The target is an aminomethyltransferase family protein from Pseudomonadota.

Target sequence: MVARSQYRGTIKRRTVLAHTAQAHAGVEVFHSEDPNQPCGMVVNAAAAPEGGVDCLVQLKLGALDTGSVHVGSPHGPTLAFLPLPYPLPAQTP

Starting nanobody, numbered sequentially along the chain: DVQLQASGGGSVQAGGSLRLSCVASQNVTYLAIMGWYRQVPGSQRERVALINYGEIEYAGSVEGRFTISRDNAKNSIYLQMNNLKPEDSAVYYCRALYYGSYWGQGTQVTVSS

Here is the predicted structure of the unmutated complex.
């Protein structure tokens, strides 16, 4: 039996870079496997040189695990997760 | 497209250690979101450890025992697994997000009590 030690504060969030067809700051994003509530929000967006927008999105950590993430509604444009334009330094714990 | 090759699994006794390796076909310095997941038969894959733009996250069940790292020179990420328990037995998969989601083949870890 799980005790009442589970809190909303244990749901972790992360910020990611993504490309999508349309977005603006403040728009909610929705996960394909939990479409009745948002999993995050667009923090900032800018027009991409190739069309569409590149954005920073804060979302529930679990939204990165499976499925797809959609802008504005569960049926909106998908997020394509972007690589960084610069190399990351080596990671040590 | 990204190809990921996981290796380093095997059988160990409880309390033992293993180190998993994942080699990427893309330069890992640009793969900002990479991690390790595991799956037992009949269950969904669960997140074990994730590097997200330099930020590291561990599942609570492995924190303090497992360490994820990135080696840019070898184009790899690793999972050092210490103090292994029978409940850590699973197929371990490495994963990268690079426009889409990419998974390695899997490497079996079996921990005997």
């Amino acid at each position: 039996m799980v005790a009442r030690s589970q809190y909303r504060g244990t749901i972790k969030r992360r910020t990611v870079l993504a490309h999508t067809a349309q977005a603006h700051a403040g728009v909610e994003v929705f996960h394909s496997e939990d479409p009745n509530q948002p999993c995050g929000m667009v923090v900032n967006a800018a027009a991409a040189p190739e069309g569409g927008v590149d954005c920073l999105v804060q979302l529930k950590l679990g939204a990165l695990d499976t499925g797809s993430v959609h802008v504005g509604s569960p049926h909106g444009p998908t997020l394509a997760f972007l690589p960084l334009p610069y190399p990351l330094p080596a990671q040590t714990p | 497209d990204v190809q990921l090759q996981a290796s380093g699994g095997g059988s160990v006794q409880a309390g033992g250690s293993l180190r998993l390796s994942c080699v990427a076909s893309q330069n890992v310095t640009y793969l900002a979101i990479m991690g390790w997941y595991r799956q037992v038969p009949g269950s969904q894959r669960e997140r074990v450890a994730l590097i997200n733009y330099g930020e590291i996250e561990y599942a609570g069940s492995v924190e303090g025992r497992f360490t994820i790292s990135r080696d840019n020179a070898k184009n790899s990420i690793y999972l050092q697994m210490n103090n292994l328990k029978p409940e850590d037995s699973a197929v371990y998969y490495c994963r990268a997000l690079y426009y889409g989601s990419y998974w390695g083949q899997g490497t079996q870890v079996t921990v005997s009590s």

Every structure and effect described here was computed, and none was measured.

The first design combined two CDR3 mutations, L97W and Y99I. Leu97 had packed on the target's Leu64 and Phe81, while Tyr99 lay against its Leu82 and Pro83 and made a backbone hydrogen bond with Phe81. The pair was predicted to destabilize the complex greatly, and no reliable pose emerged. Tryptophan may have been too bulky, or the branched isoleucine may have disturbed the backbone pairing.

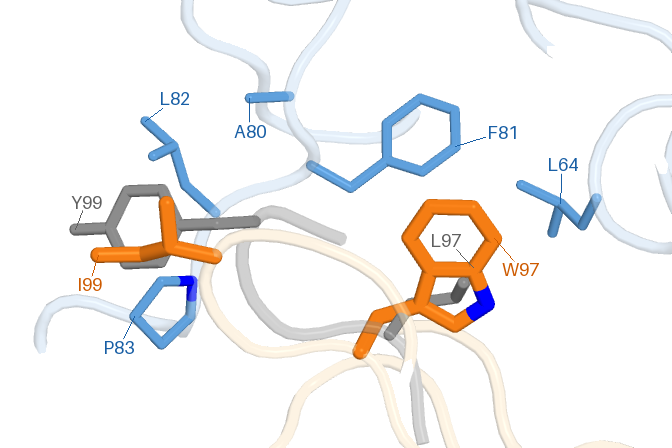
L97W and Y99I near the target's Leu64, Phe81, Leu82 and Pro83, with old side chains in gray, new ones in orange and target residues in blue. These views use one predicted model apiece and draw its polar contacts as dashes; some don't hold up in repeat predictions, and the text doesn't count them.

R95I replaced a CDR3 arginine that rested on the target's Asp65 and hydrogen-bonded to the backbone of Leu64 and Asp65. Predicted affinity was far lower, and the binding mode became uncertain. An isoleucine side chain cannot donate hydrogen bonds, which probably left these helix carbonyls without a partner.

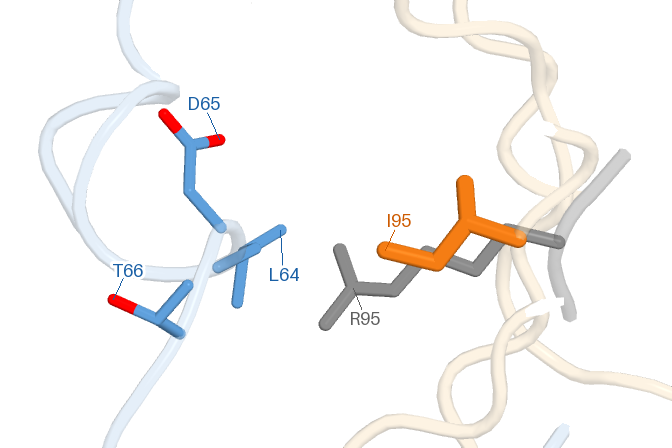
R95I beside the target's Leu64, Asp65 and Thr66.

R95I was then paired with Y99H, altering the contacts with both the target's Leu64–Asp65 and its Phe81–Pro83 stretch. The calculation strongly disfavored the design and could not place it with confidence. Since R95I alone had done the same, this revealed little about histidine.

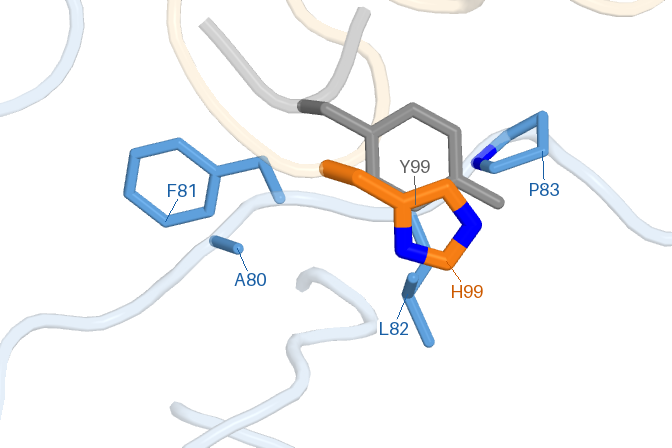
Y99H beside the target's Phe81, Leu82 and Pro83.

In CDR2, Y53F removed the hydroxyl from a tyrosine that packed on the target's Val16 and Leu84 and hydrogen-bonded to the backbone of Leu17 and Leu82. The mutation was predicted to diminish binding, and the pose became doubtful. With the ring preserved, the loss suggested that the hydroxyl was an anchor between two target segments.

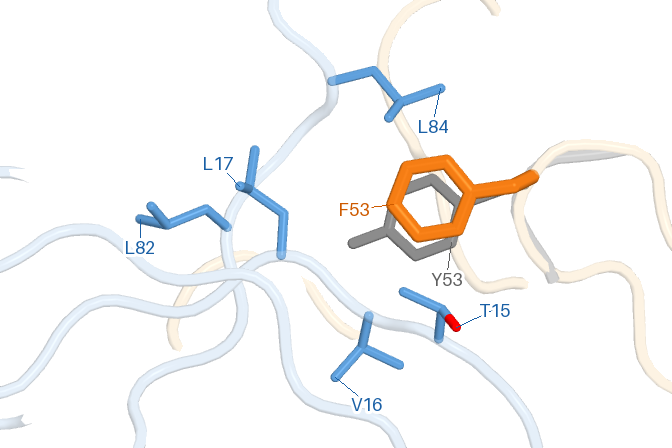
Y53F among the target's Val16, Leu17, Leu82 and Leu84.

The next design used Y53L and Y99I, exchanging the tyrosines on the target's Val16 and Leu84 and on its Leu82 and Pro83 for aliphatic residues. Predicted affinity fell sharply, with no dependable structure. Leucine lacks the hydroxyl too, a likely contributor, though the share of Ile99 was unknown.

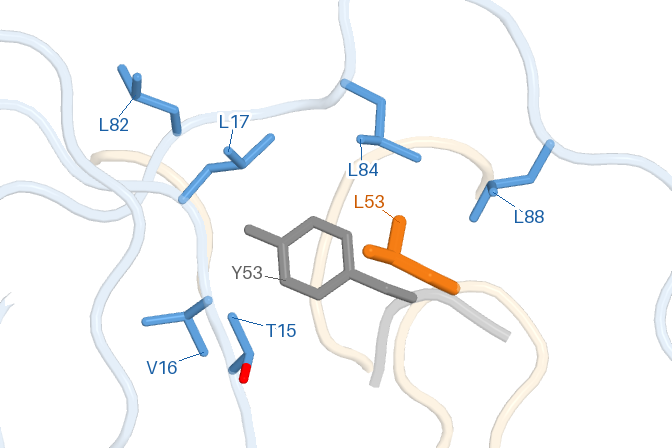
Y53L, overlaid on the parent pose, near the target's Val16, Leu17, Leu82 and Leu84.

E55R reversed the charge of a CDR2 glutamate that formed a salt bridge with the target's Arg14. This was predicted to destabilize the complex severely, leaving its geometry unresolved. An attraction had presumably become a repulsion between arginines.

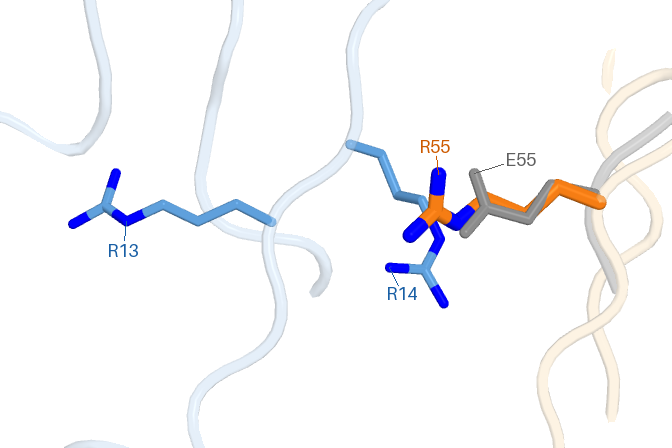
E55R, overlaid on the parent pose, facing the target's Arg13 and Arg14.

R95Y with Y99H placed new aromatic side chains at the positions touching the target's Leu64–Asp65 and Phe81–Pro83. The design was heavily disfavored by the calculation and had no convincing pose. Tyrosine can donate a hydrogen bond, but it lacks the charge and flexibility of arginine, which may have mattered next to the target's Asp65.

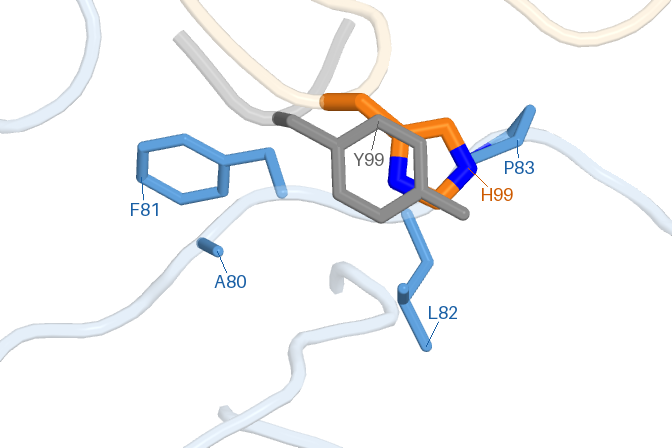
Y99H, overlaid on the parent pose, along the target's Ala80 to Pro83.

Y99H was next combined with L31T in CDR1. Tyr99 lay along the target's Phe81–Pro83, whereas Leu31 had no consistent contact. Predicted affinity was much higher, and this design became the parent sequence. Thr31 made a backbone hydrogen bond with the target's Leu84 and packed on Leu84, Tyr86 and Pro87. His99 kept the tyrosine's contacts, and the nanobody's Gly100 gained a backbone hydrogen bond with the target's Phe81. A smaller residue at 31 may have let CDR1 approach the target backbone, although neither mutation was tested alone.

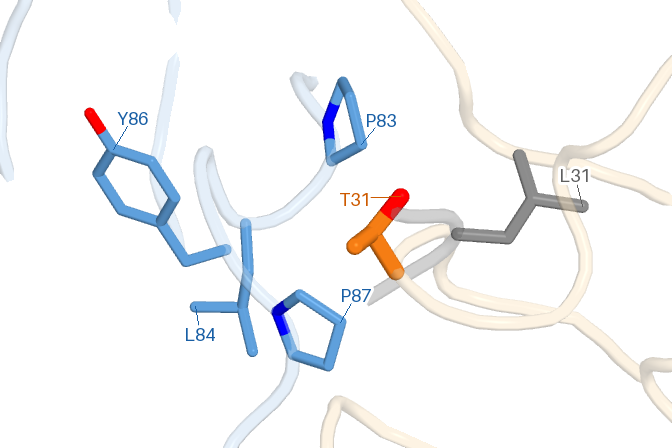
L31T beside the target's Leu84, Tyr86 and Pro87.

L50W and G100L enlarged two residues: Leu50 in CDR2, which only grazed the target's Leu61 and Leu64, and Gly100, newly paired with its Phe81. Together they were predicted to diminish binding greatly, and no trustworthy pose was found. Either site may have lacked room for the added bulk.

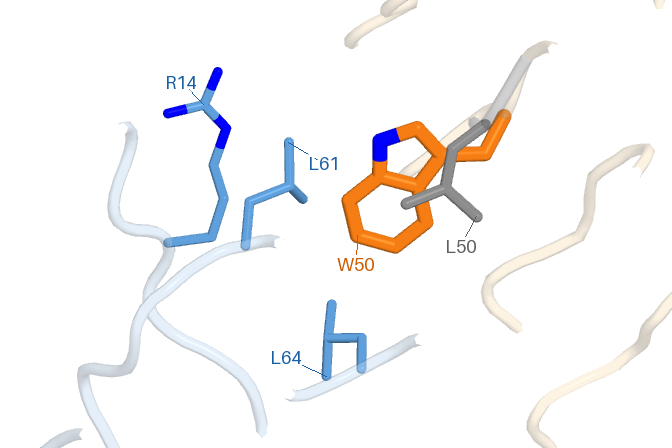
L50W, overlaid on the parent pose, near the target's Arg14, Leu61 and Leu64.

Y53W and Y98W turned two tyrosines into tryptophans. Tyr53 bridged the target's Leu17 and Leu82 backbone and now also touched its Pro83, on which Tyr98 of CDR3 packed. The calculation disfavored the pair by a wide margin and gave no clear binding mode. Losing the Tyr53 hydroxyl was again a plausible cause, but Trp98 could have contributed.

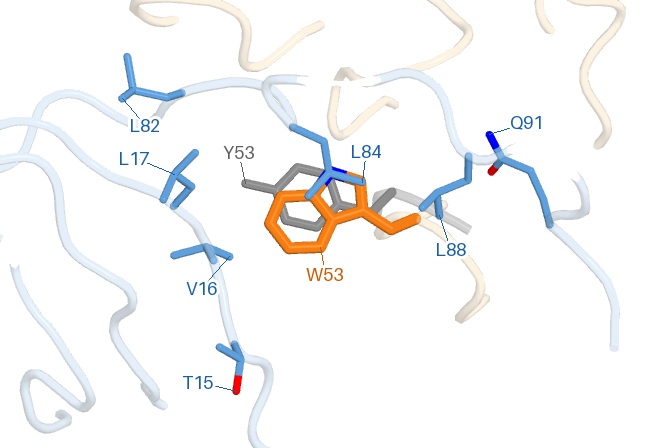
Y53W near the target's Val16, Leu17, Leu82 and Leu84.

Another design introduced T31V and L50V. Thr31 sat on the target's Leu84, Tyr86 and Pro87, and Leu50 lay at the fringe of its Leu61 and Leu64. Predicted affinity dropped steeply, and the pose was unreliable. Valine resembles threonine in shape, so the hydroxyl at 31 may have mattered, or shortening Leu50 may have loosened the packing beneath CDR2.

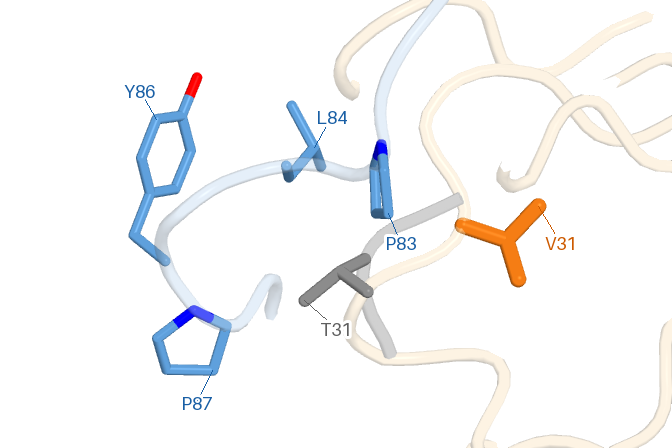
T31V beside the target's Leu84, Tyr86 and Pro87.

N52I changed a CDR2 asparagine that only brushed the target's Arg14 and Val16. It was predicted to stabilize the complex and joined the parent sequence. Ile52 packed on Arg14, and the nanobody's Glu57 picked up packing on the target's Lys12. An arginine offers a hydrocarbon stem as well as a charge, and isoleucine probably covered that stem better than the polar amide had.

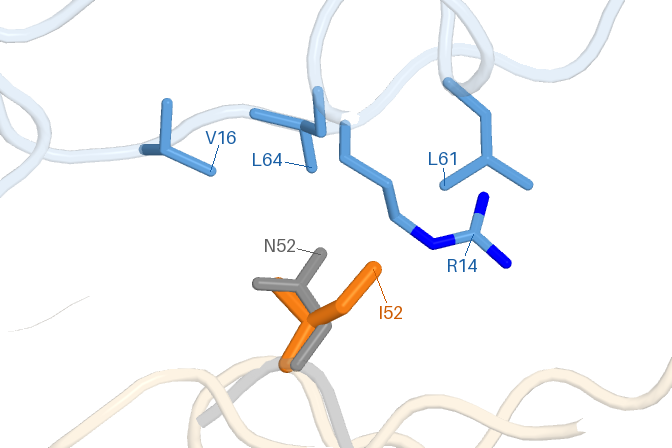
N52I near the target's Arg14 and Val16.

E57D shortened a CDR2 glutamate that formed salt bridges with the target's Lys12 and Arg14 and packed on Lys12 and Leu61. Predicted affinity was essentially unchanged, and the parent sequence kept glutamate. Asp57 preserved both salt bridges and the Leu61 contact, suggesting that charge mattered more here than length.

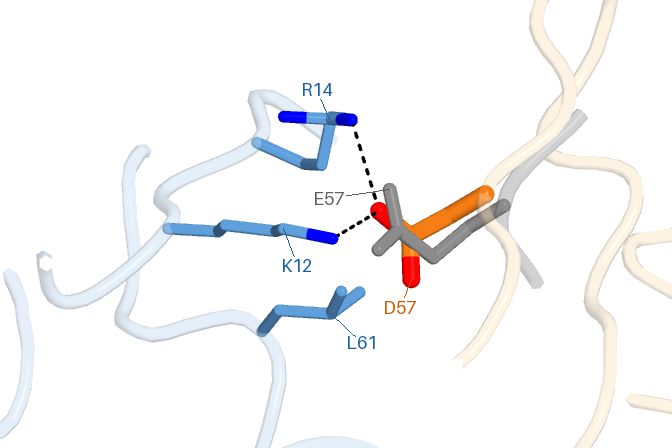
E57D facing the target's Lys12, Arg14 and Leu61.

Y53V and E57N together altered the tyrosine bonded to the target's Leu17 and Leu82 and the acid paired with its Lys12 and Arg14. The complex was predicted to be much less stable. Val53 touched only the target's Leu84, and Asn57 only its Leu61. Both hydrogen bonds and both salt bridges were gone, and either loss could have been costly.

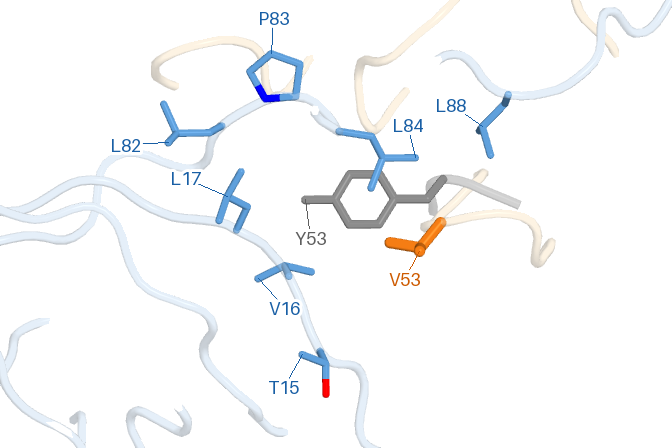
Y53V among the target's Val16, Leu17, Leu82 and Leu84.

G100V added a side chain to the CDR3 glycine whose backbone bonded to the target's Phe81. The calculation disfavored it. Val100 made no lasting contact, and the damage spread: the nanobody's Thr31, Leu97 and His99 lost their packing on the target's Tyr86, Leu64 and Leu82, respectively. Glycine probably allowed a close approach or a loop conformation that larger residues could not, which would also fit the G100L design.

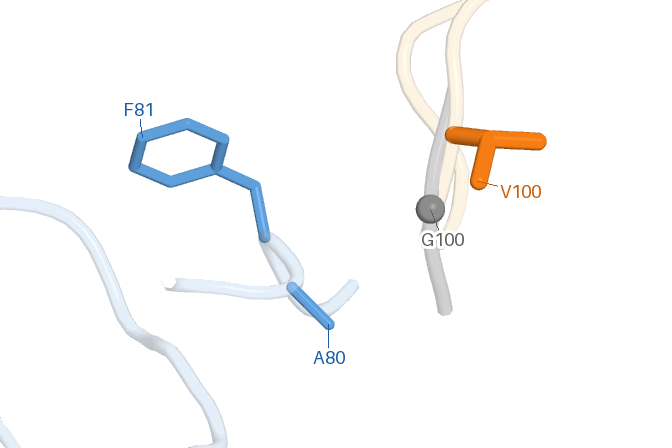
G100V beside the target's Ala80 and Phe81.

R95K and Y98P changed the CDR3 residues that held the target's Leu64–Asp65 and packed on its Pro83. They were predicted to diminish binding substantially. Lys95 kept the hydrogen bonds to the target backbone but no longer packed on Asp65, and Pro98 touched the target's Phe81 instead of Pro83. CDR1 also shifted: Thr31 lost its hold on the target's Leu84 and Tyr86, while Thr29 and Tyr30 made new contacts along the target's Tyr86–Leu88. Proline may have reshaped CDR3, but its effect could not be separated from that of lysine.

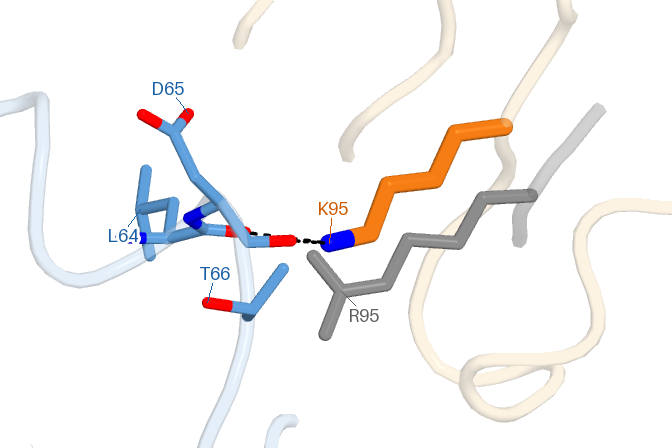
R95K beside the target's Leu64, Asp65 and Thr66.

Y30S trimmed a CDR1 tyrosine that packed on the target's Pro87. The mutation was predicted to boost binding and was carried into the parent sequence. Ser30 still touched Pro87, so the ring was evidently dispensable, but the contacts did not explain the gain.

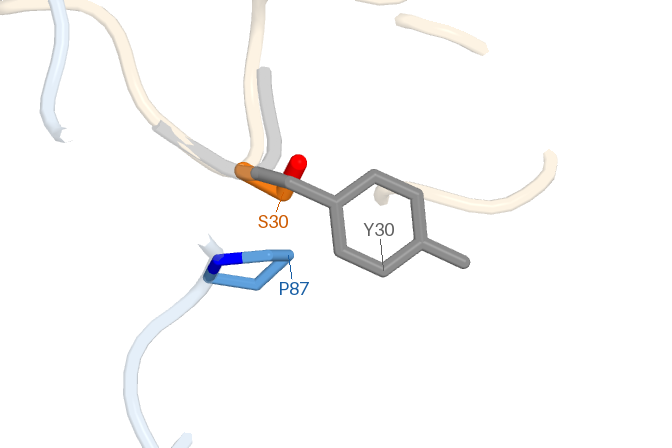
Y30S next to the target's Pro87.

I33R and Y53R put arginines in place of the CDR1 isoleucine resting on the target's Val16 and the tyrosine packed on its Val16, Pro83 and Leu84. Predicted affinity was far lower, and no credible pose remained. Two positive charges were probably ill suited to this nonpolar patch, and the Tyr53 hydroxyl was missing as well.

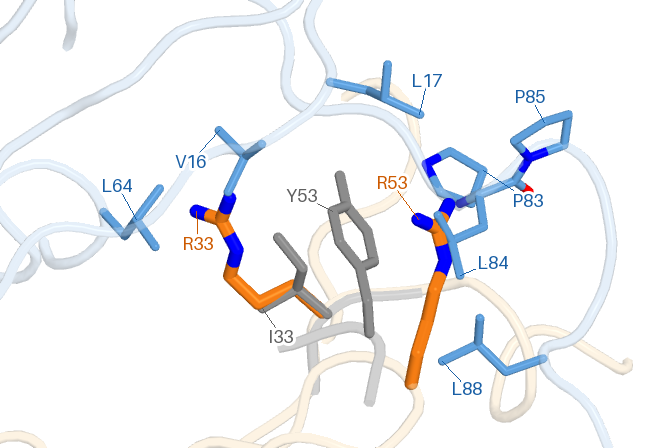
I33R and Y53R, overlaid on the parent pose, near the target's Val16, Leu17, Pro83 and Leu84.

Y53W was then made alone, replacing the tyrosine that linked the backbone of the target's Leu17 and Leu82. It was predicted to destabilize the complex. Trp53 packed on the target's Val16, Leu17 and Leu84 but made neither hydrogen bond. As with phenylalanine, an aromatic ring apparently could not make up for the hydroxyl.

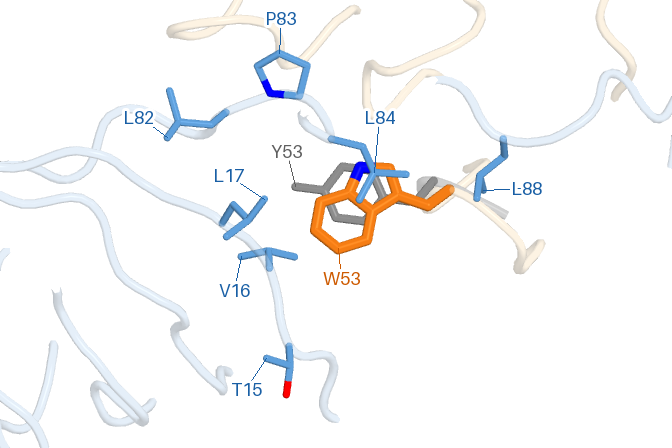
Y53W among the target's Val16, Leu17, Leu82 and Leu84.

The best design carried Y30S, L31T, N52I and Y99H. Its interface was modelled with confidence, and its predicted affinity was much higher than that of the starting nanobody.

Final sequence: DVQLQASGGGSVQAGGSLRLSCVASQNVTSTAIMGWYRQVPGSQRERVALIIYGEIEYAGSVEGRFTISRDNAKNSIYLQMNNLKPEDSAVYYCRALYHGSYWGQGTQVTVSS

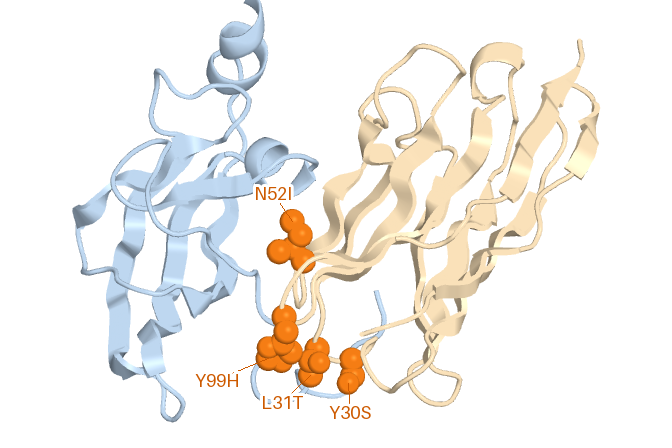
The final complex, with the target in pale blue, the nanobody in pale orange and the mutated side chains as orange spheres.

The predictions favored a binder that satisfied the target's exposed backbone. Tyr53 reached the backbone of the target's Leu17 and Leu82, and every design replacing it fared worse. Arg95 bonded to the backbone of the target's Leu64 and Asp65, while the framework residues Tyr37 and Arg47 also engaged Asp65. The binder's His99 and Gly100 paired with the target's Phe81, and its Thr31 with the target's Leu84.

Opposite the target's Lys12 and Arg14, the calculation favored acids, with glutamate at 55 and either glutamate or aspartate at 57, alongside a nonpolar isoleucine at 52. Near the target's Pro87 it preferred small residues at 30 and 31. Ile33, Leu97 and Tyr98 supplied packing on the target's Val16, Leu64, Phe81 and Pro83, though none was varied alone. The clearest things to avoid, according to the predictions, were a positive charge at 55, a bulky side chain at 100, and the loss of the Tyr53 hydroxyl or the Arg95 side chain.